Interviewer: The target is Cupin, with this sequence: MSPFIHTDQIESKTLFPGFHARMVHTDGLTIAHFRIEKGCILPLHDHPHEQVSNIIEGTLELTVGEETLACTPGTVVTIPGNTPHSAVALTDCYVIDIFRPVREDYR

The starting antibody Fv, numbered sequentially along each chain, is: VH: QVQLVQSGAEVKKPGASVKVSCKASGYTFLLYSMHWVRQAPGQGLEWMGRILPFGGGTKYAPRLQDRVTMTRDTSTSTVYMELSSLRSEDTAVYYCARMVQSQGFDYWGQGTTVTVSS VL: DVVMTQSPLSLPVTLGQPASISCKSSQSLVLRNGSTILHWFQQRPGQSPRRLIYKVSNRDSGVPDRFSGSGSGTDFTLKISRVEAEDVGVYYCMQTVDEVLTFGQGTRLEIK

Predicted complex (target, then binder):
């Protein structure tokens, strides 16, 4: 398989209303390129996977545990495994999430 | 109007299991965590655990984690708490409570009495 | 686990007099962003608990202004400026800093 993958050739999946992801899976990681519509909410949830969220465009209000920040471009958020988190898109957002181990439920 | 309506009273024998339900209405079920708190007769409040309706993720009090299971049905906006290997000290009123992030429990169910007797 | 310790456990009060309940935590309840997440609940006889005060000092809707909360770090206080008959019940503090939530033991308020 080619190591070079262009996300334009990956089918977008809607994981929750307004949360559209193009995903690449390796043996150890899932990388999700999210396009998030303004005003949409990702409900409070957790998962065993460690997550790193990278805010590329827009403002995403992210709550991790009991802490909330309106995250702007250049913000990197580290979310340990089994840590509850939620999100509200204050604008249209582009976010790259990295999960370890692979999110099999996203496949 | 937010409501949390629990299932009715239960009488159980030691060694049995009990499953209590809590039906939520009046709000977006997936947006809030649901917790279970119990109170033995004449005693204080004991947190048992919680479930996140989106994804179903659970966290249990260490004292109970080997005996408690929490589940939910998103189609009916209902959470369940099951406690196995019942003992007389499990006799209590069991409450579900909605947690507002960083603000504690803003709504509580009416309580479900579970009596464990031989 | 975060241990929450209330005192007194029993609080007899004359009608119209003030009451004060202490809650101490085994560790700081302050998040990195400066928020302190300590809450108070009231349980009247025969009823479900209800939230009185959240995040140290914010009164819940419908709670009389004779109830106030204060404190910081590990030391917290619930005050009732003038106790009324309807205030009879048990008062609990609770922390939500840790993923394992814990209550204080409860303070039973009675009219003497």
């Amino acid at each position: 398989m080619s190591p070079f993958i262009h996300t334009d050739q990956i089918e977008s999946k809607t994981l929750f209303p307004g949360f559209h992801a193009r995903m690449v899976h390796t043996d150890g990681l899932t990388i999700a390129h999210f396009r998030i519509e303004k005003g949409c909410i990702l409900p409070l949830h957790d998962h065993p996977h460690e997550q790193v969220s990278n805010i590329i465009e827009g403002t995403l209000e992210l709550t991790v545990g009991e802490e909330t920040l309106a995250c702007t471009p250049g913000t990197v958020v580290t979310i340990p495994g089994n840590t509850p988190h939620s999100a509200v898109a204050l604008t249209d957002c582009y976010v790259i999430d990295i999960f370890r181990p692979v999110r099999e439920d996203y496949r | 109007q937010v409501q949390l309506v629990q299932s009715g009273a239960e009488v159980k024998k030691p060694g049995a299991s009990v499953k209590v339900s809590c039906k939520a209405s009046g709000y977006t079920f997936l947006l809030y965590s649901m917790h279970w708190v119990r109170q033995a007769p004449g005693q204080g409040l004991e947190w048992m655990g919680r479930i996140l309706p989106f994804g179903g993720g659970t966290k249990y009090a260490p004292r109970l984690q080997d005996r408690v299971t929490m589940t939910r049905d998103t189609s009916t906006s209902t959470v369940y708490m099951e406690l196995s290997s019942l003992r007389s000290e499990d006799t209590a009123v069991y409450y579900c409570a909605r947690m507002v992030q960083s603000q504690g429990f803003d709504y509580w169910g009416q309580g479900t009495t579970v009596t464990v007797s031989s | 686990d975060v241990v929450m310790t209330q005192s007194p456990l029993s609080l007899p009060v004359t009608l119209g007099q003030p009451a004060s309940i202490s809650c101490k935590s085994s560790q700081s309840l302050v998040l990195r962003n400066g928020s302190t997440i300590l809450h108070w609940f009231q349980q009247r006889p025969g009823q479900s608990p209800r939230r009185l005060i959240y995040k140290v000092s914010n009164r819940d809707s419908g709670v009389p202004d004779r109830f106030s909360g204060s404190g910081s770090g590990t030391d917290f206080t619930l005050k009732i400026s003038r106790v009324e008959a309807e205030d009879v019940g048990v008062y609990y503090c609770m922390q939500t800093v840790d993923e394992v939530l814990t209550f204080g033991q409860g303070t039973r308020l009675e009219i003497k």

Designer: All the structures and binding effects here are computed predictions, not measurements.

Interviewer: Rank heavy F54Q against the starting design: which binds more strongly?

Designer: The starting design is predicted to bind more strongly. Heavy F54, in CDR-H2, rests its ring against target F16, L42, P43 and H45. The glutamine cannot be placed reliably, but a flexible polar side chain probably makes a poor partner for that largely nonpolar patch.

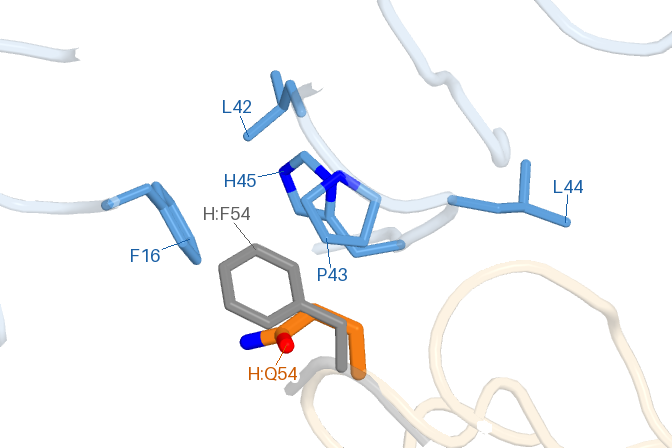
Heavy F54Q beside target F16, L42, P43 and H45, with the old side chain gray, the new one orange and target residues blue. The close-ups each come from a single predicted structure, whose polar contacts are dashed; the text follows the consensus of the predictions, so the two can differ.

Interviewer: Would heavy L30Y/light R32K strengthen the grip?

Designer: No, the predicted grip is far weaker. Heavy L30, in CDR-H1, lies against target F16 and P43, while light R32, in CDR-L1, forms a salt bridge with target E67. The positions of both replacements are uncertain, and since they come together, neither can take the blame alone.

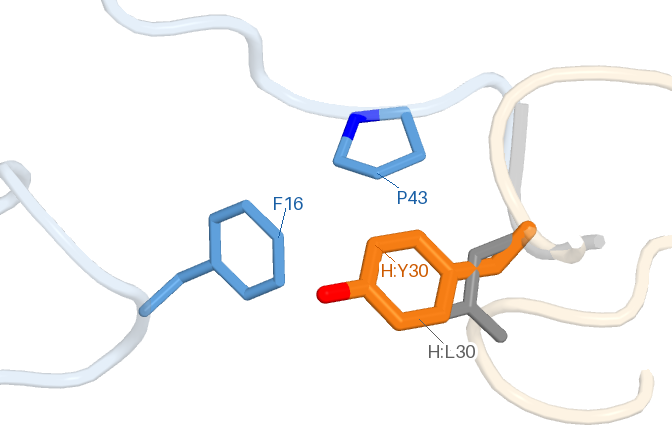
Heavy L30Y with target F16 and P43.

Interviewer: Would heavy Q101L hurt binding?

Designer: Yes, it is expected to weaken binding greatly. Heavy Q101, in CDR-H3, sits against target T63. There is no dependable placement for the leucine, so I can only infer that this site prefers glutamine's amide, which can make hydrogen bonds.

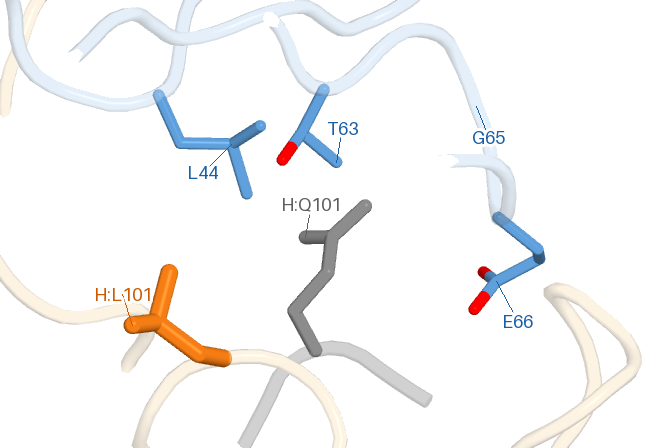
Heavy Q101L with target L44, T63, G65 and E66.

Interviewer: How does heavy G57H rank against the starting design?

Designer: Far below it in predicted binding, so the start remains the best design so far. Heavy G57, in CDR-H2, just grazes target D46. Histidine may be too bulky here, although its position is too uncertain to show a clash.

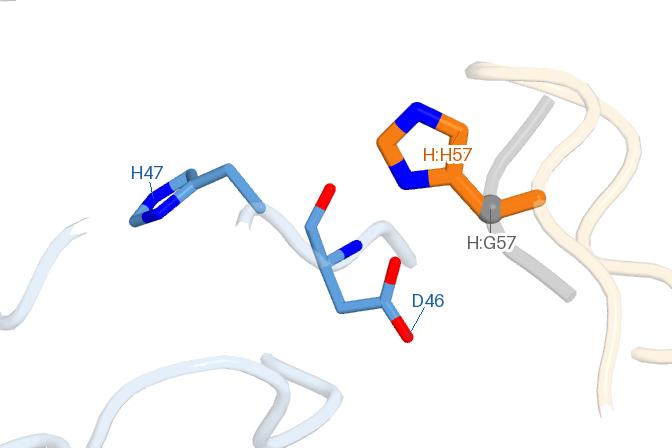
Heavy G57H with target D46 and H47.

Interviewer: Would heavy M99K tighten the hold on the target?

Designer: Yes, predicted binding is far stronger, and this candidate becomes the best design so far. Heavy M99, in CDR-H3, has no consistent target contact, whereas lysine forms a salt bridge with target E66. Heavy Q101 also gains contact with that glutamate and a hydrogen bond to its backbone, and light T96 hydrogen-bonds to the glutamate too, though heavy L30 loses target F16. The positive charge seems to help organize a polar network around the acidic residue.

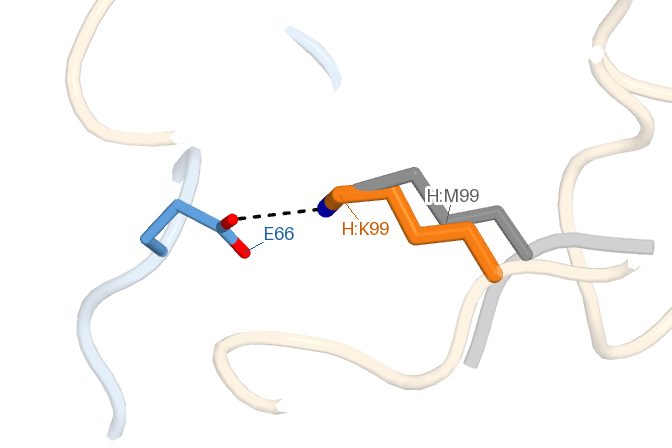
Heavy M99K with target E66.

Interviewer: With that lysine in place, would heavy L30I/light R32S hurt the grip?

Designer: No, it improves the modelled grip, and both substitutions carry forward. Heavy I30 touches target P43, as leucine does. Light R32 by now only brushes target E67, while serine hydrogen-bonds to it and light N33 settles against it. A short polar side chain may let the loop approach more closely, but the two substitutions' contributions cannot be separated.

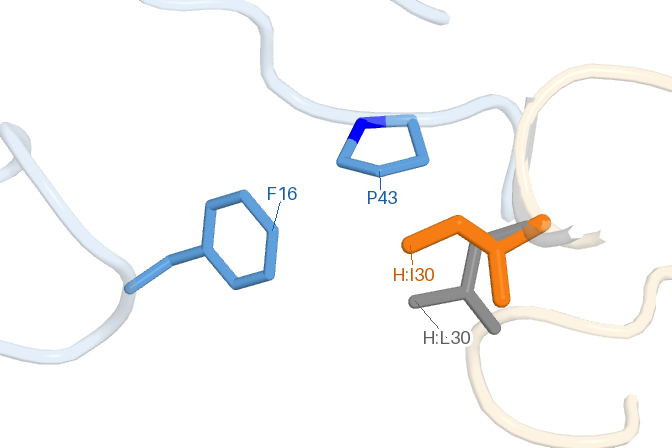
Heavy L30I with target F16 and P43.

Interviewer: Which binds more strongly, heavy F54Y or the best design so far?

Designer: Neither; they look equivalent in the predictions, so phenylalanine stays. Both rings meet target F16, L42, P43 and H45. The shared six-membered ring appears to do the work, with no evident benefit from the hydroxyl.

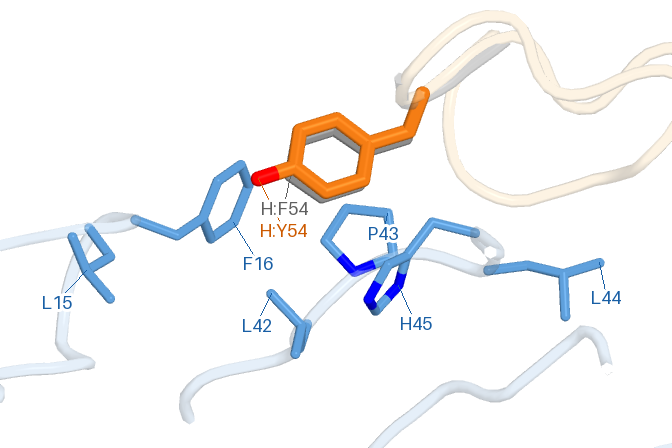
Heavy F54Y with target F16, L42, P43 and H45.

Interviewer: Would heavy G57S strengthen binding?

Designer: No, computed binding stays roughly where it is, and glycine is kept. Serine turns a marginal contact with target D46 into a hydrogen bond, while heavy F54 loses contact with target L42. Those changes may offset each other. The position seems to accept a small side chain more readily than histidine.

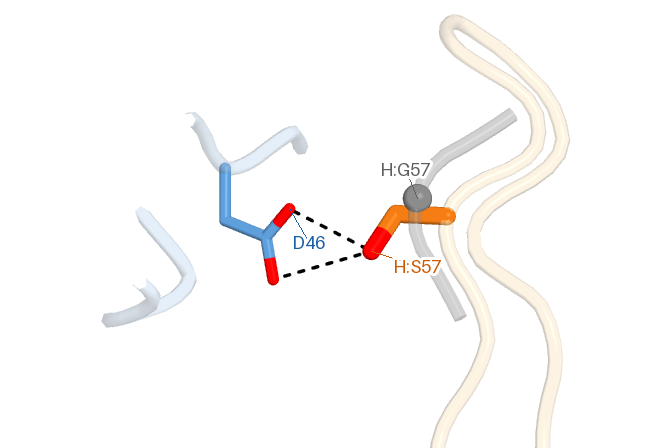
Heavy G57S with target D46.

Interviewer: Would heavy F54I hurt the hold on the target?

Designer: Yes, the predicted loss is large. Isoleucine retains target P43 and H45 but lacks the ring's contacts with target F16 and L42. Being hydrophobic is apparently not enough, as a short branched side chain cannot cover the same surface as a flat ring.

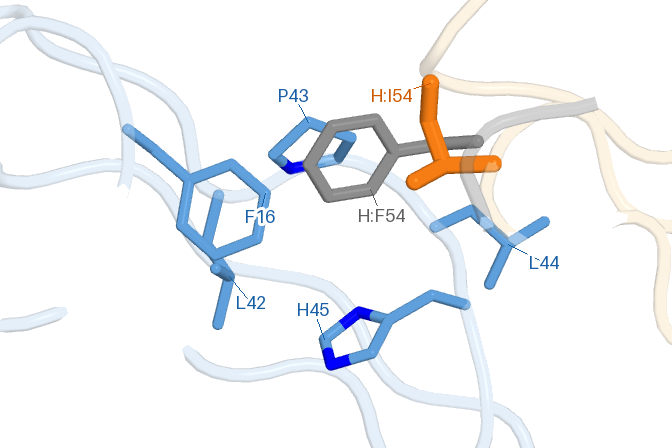
Heavy F54I with target F16, L42, P43 and H45.

Interviewer: Rank heavy S102G against the best design so far.

Designer: The candidate is predicted to be stronger and takes its place. Heavy S102, in CDR-H3, leans on target E66 and hydrogen-bonds to it through its own backbone. Glycine keeps only the hydrogen bond, while heavy Q101 gains contact with target L44. Removing the side chain may give the loop the room or flexibility to seat itself better.

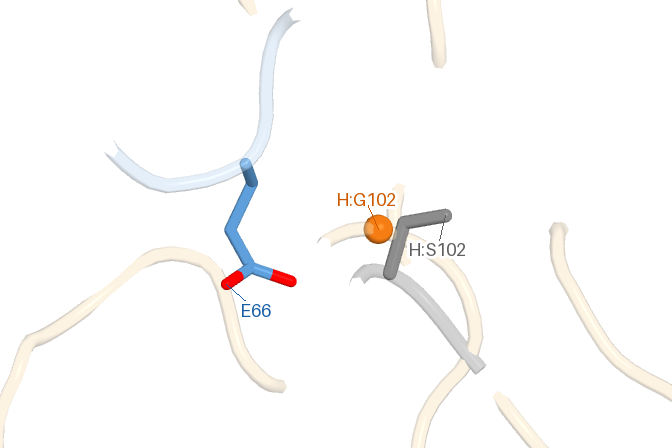
Heavy S102G with target E66.

Interviewer: Would heavy S33M/Q101F strengthen the grip?

Designer: No, the modelled grip weakens sharply. Heavy S33, in CDR-H1, hardly reaches target L44, whereas methionine contacts target L44 and P84. Heavy F101 spreads across target T63, E66, E67 and T68, but gives up glutamine's contact with target L44 and its hydrogen bonds to target E66 and the G65 backbone. Losing those bonds is a plausible cost, consistent with heavy Q101L, though the methionine could also contribute.

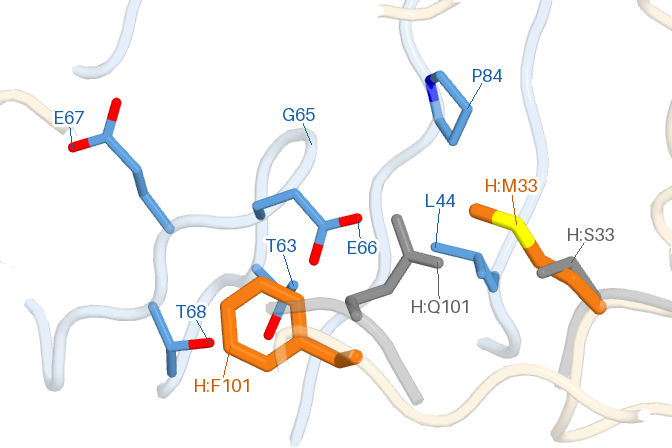
Heavy S33M/Q101F with target L44, T63, G65, E66, E67, T68 and P84.

Interviewer: Would heavy F54W hurt binding?

Designer: Yes, weaker binding is expected. Tryptophan meets target F16, P43 and H45, just as phenylalanine now does, so the contacts don't explain the loss. Its larger double ring may fit the patch less comfortably.

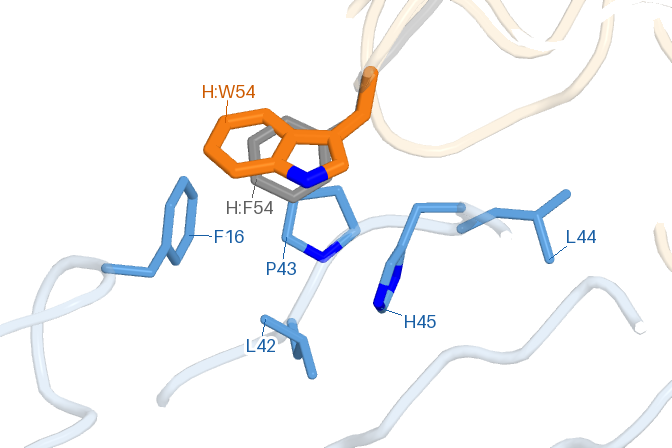
Heavy F54W with target F16, P43 and H45.

Interviewer: How does heavy G102P compare with the best design so far?

Designer: The best design so far is predicted to bind more strongly, so glycine remains. Proline touches target E66, but its backbone nitrogen has no hydrogen to donate, and glycine's hydrogen bond disappears. Heavy Q101 also loses target T63 and exchanges its hydrogen bond with target E66 for simple contact. The disrupted polar network probably accounts for the decline.

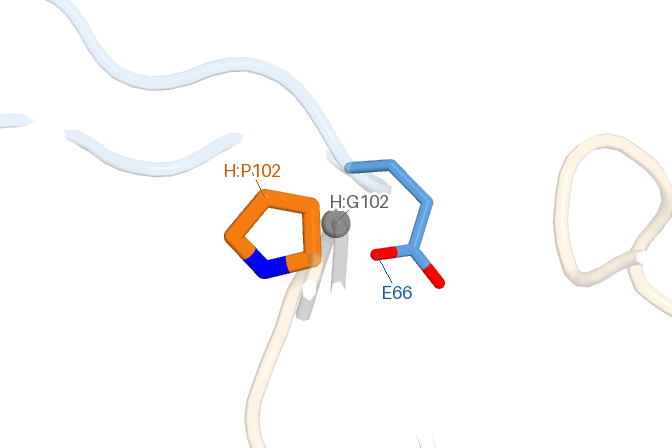
Heavy G102P with target E66.

Interviewer: Would light N33Y tighten the hold on the target?

Designer: No, modelled binding is about the same, and asparagine stays. At this CDR-L1 position, both residues hydrogen-bond to target E67 through their backbone. Tyrosine rests on target L69 instead of E67, and light S32 adds a backbone hydrogen bond to target E67. It looks like an even trade.

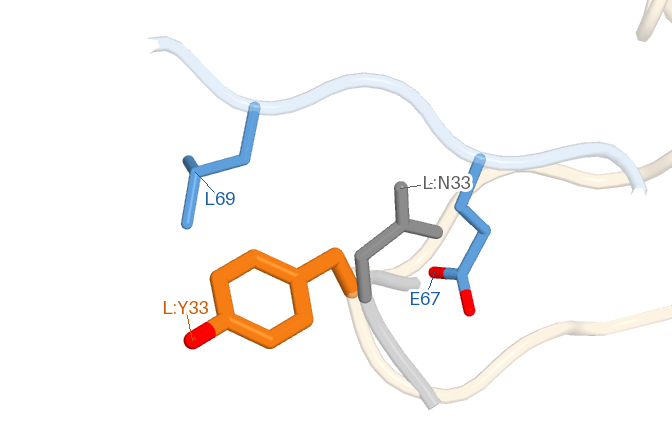
Light N33Y with target E67 and L69.

Interviewer: Would light L31K hurt the grip?

Designer: No, predicted binding holds steady, and with nothing gained, leucine is kept. Light L31, in CDR-L1, lies across target E66 and E67, while lysine touches only E67 and forms no salt bridge. Merely putting a positive charge near acidic residues seems insufficient.

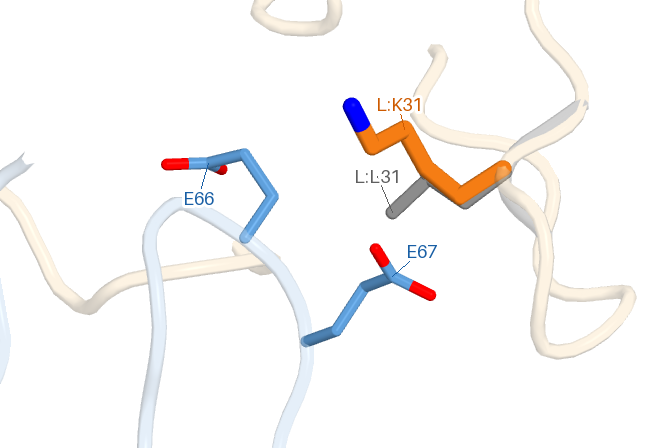
Light L31K with target E66 and E67.

Interviewer: Rank heavy S33D/L52S against the best design so far.

Designer: The candidate is computed to be far weaker. Heavy L52, in CDR-H2, nestles against target L44, H45, D46 and P84, whereas serine only skims L44 and H45. Heavy D33 makes fuller contact with target L44 than serine does, but puts a charge against a nonpolar residue. Either the lost packing or that mismatch could be responsible.

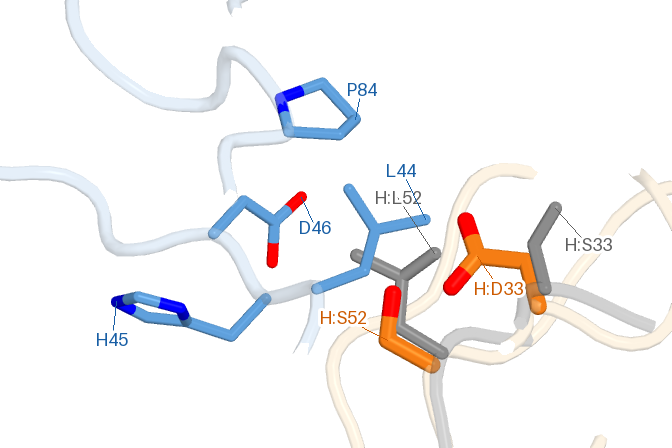
Heavy S33D/L52S with target L44, H45, D46 and P84.

Interviewer: Would heavy F54L strengthen binding?

Designer: No, it weakens the predicted grip. Like isoleucine, leucine keeps target P43 and H45 but misses F16. Heavy Q101 also swaps its hydrogen bond to target E66 for one to target S86. Together, the substitutions at heavy 54 suggest that a single aromatic ring suits this patch best.

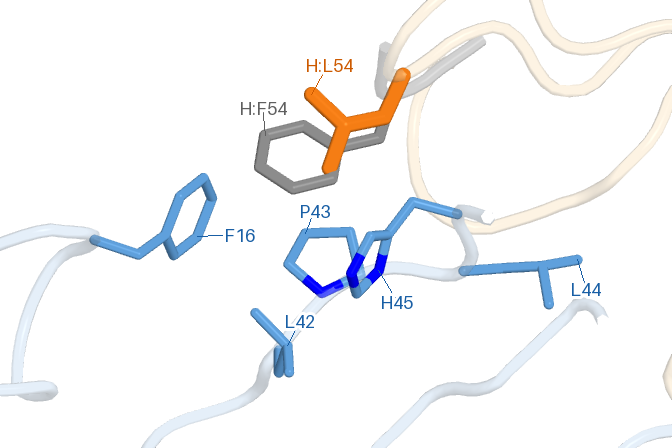
Heavy F54L with target F16, P43 and H45.

Interviewer: Would heavy L52Y hurt the hold on the target?

Designer: Yes, modelled binding is far weaker. Tyrosine touches target L44, H45, D46 and P84, as leucine does, and heavy L31 even gains contact with target I41, so the contacts leave the drop unexplained. The site may be too snug for the bigger side chain.

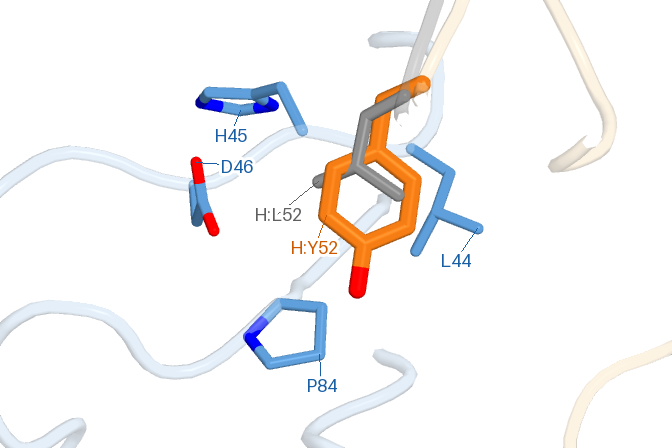
Heavy L52Y with target L44, H45, D46 and P84.

Interviewer: Which design is best overall?

Designer: The one carrying heavy L30I/M99K/S102G and light R32S, which is predicted to bind far more strongly than the start, with a confidently modelled interface. Its sequence is: VH: QVQLVQSGAEVKKPGASVKVSCKASGYTFILYSMHWVRQAPGQGLEWMGRILPFGGGTKYAPRLQDRVTMTRDTSTSTVYMELSSLRSEDTAVYYCARKVQGQGFDYWGQGTTVTVSS VL: DVVMTQSPLSLPVTLGQPASISCKSSQSLVLSNGSTILHWFQQRPGQSPRRLIYKVSNRDSGVPDRFSGSGSGTDFTLKISRVEAEDVGVYYCMQTVDEVLTFGQGTRLEIK

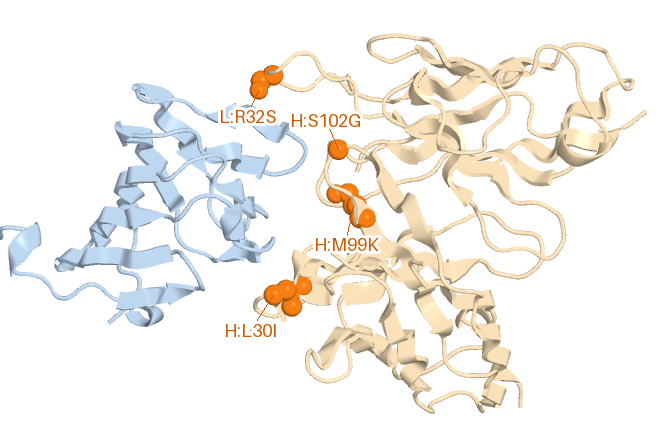
The whole final complex, with the target pale blue, the binder pale orange and the side chains that differ from the start as orange spheres.

Interviewer: What does this target want from a binder?

Designer: The predictions favor well-placed polar partners for its acidic residues, beside closely fitted nonpolar packing. Around target E66, that means lysine at heavy 99 for the salt bridge, with hydrogen bonds from heavy Q101, light T96 and the backbone of a glycine at heavy 102. Target E67 takes hydrogen bonds from light S32 and the light N33 backbone, and target D46 pairs with heavy R50, which no candidate varies.

For packing, they favor phenylalanine or tyrosine at heavy 54 against target F16, P43 and H45, leucine at heavy 52 against target L44 and P84, and aliphatic side chains at heavy 30 and 31 on target P43. Light 31 and 33 show some tolerance for change.

They disfavor glutamine, aliphatic residues or tryptophan at heavy 54, bulk at heavy 52 or 57, a hydrophobic replacement at heavy 101, and proline at heavy 102. Tyrosine at heavy 30, serine at heavy 52, methionine or aspartate at heavy 33, and lysine at light 32 also deserve caution, though each appears only alongside another substitution.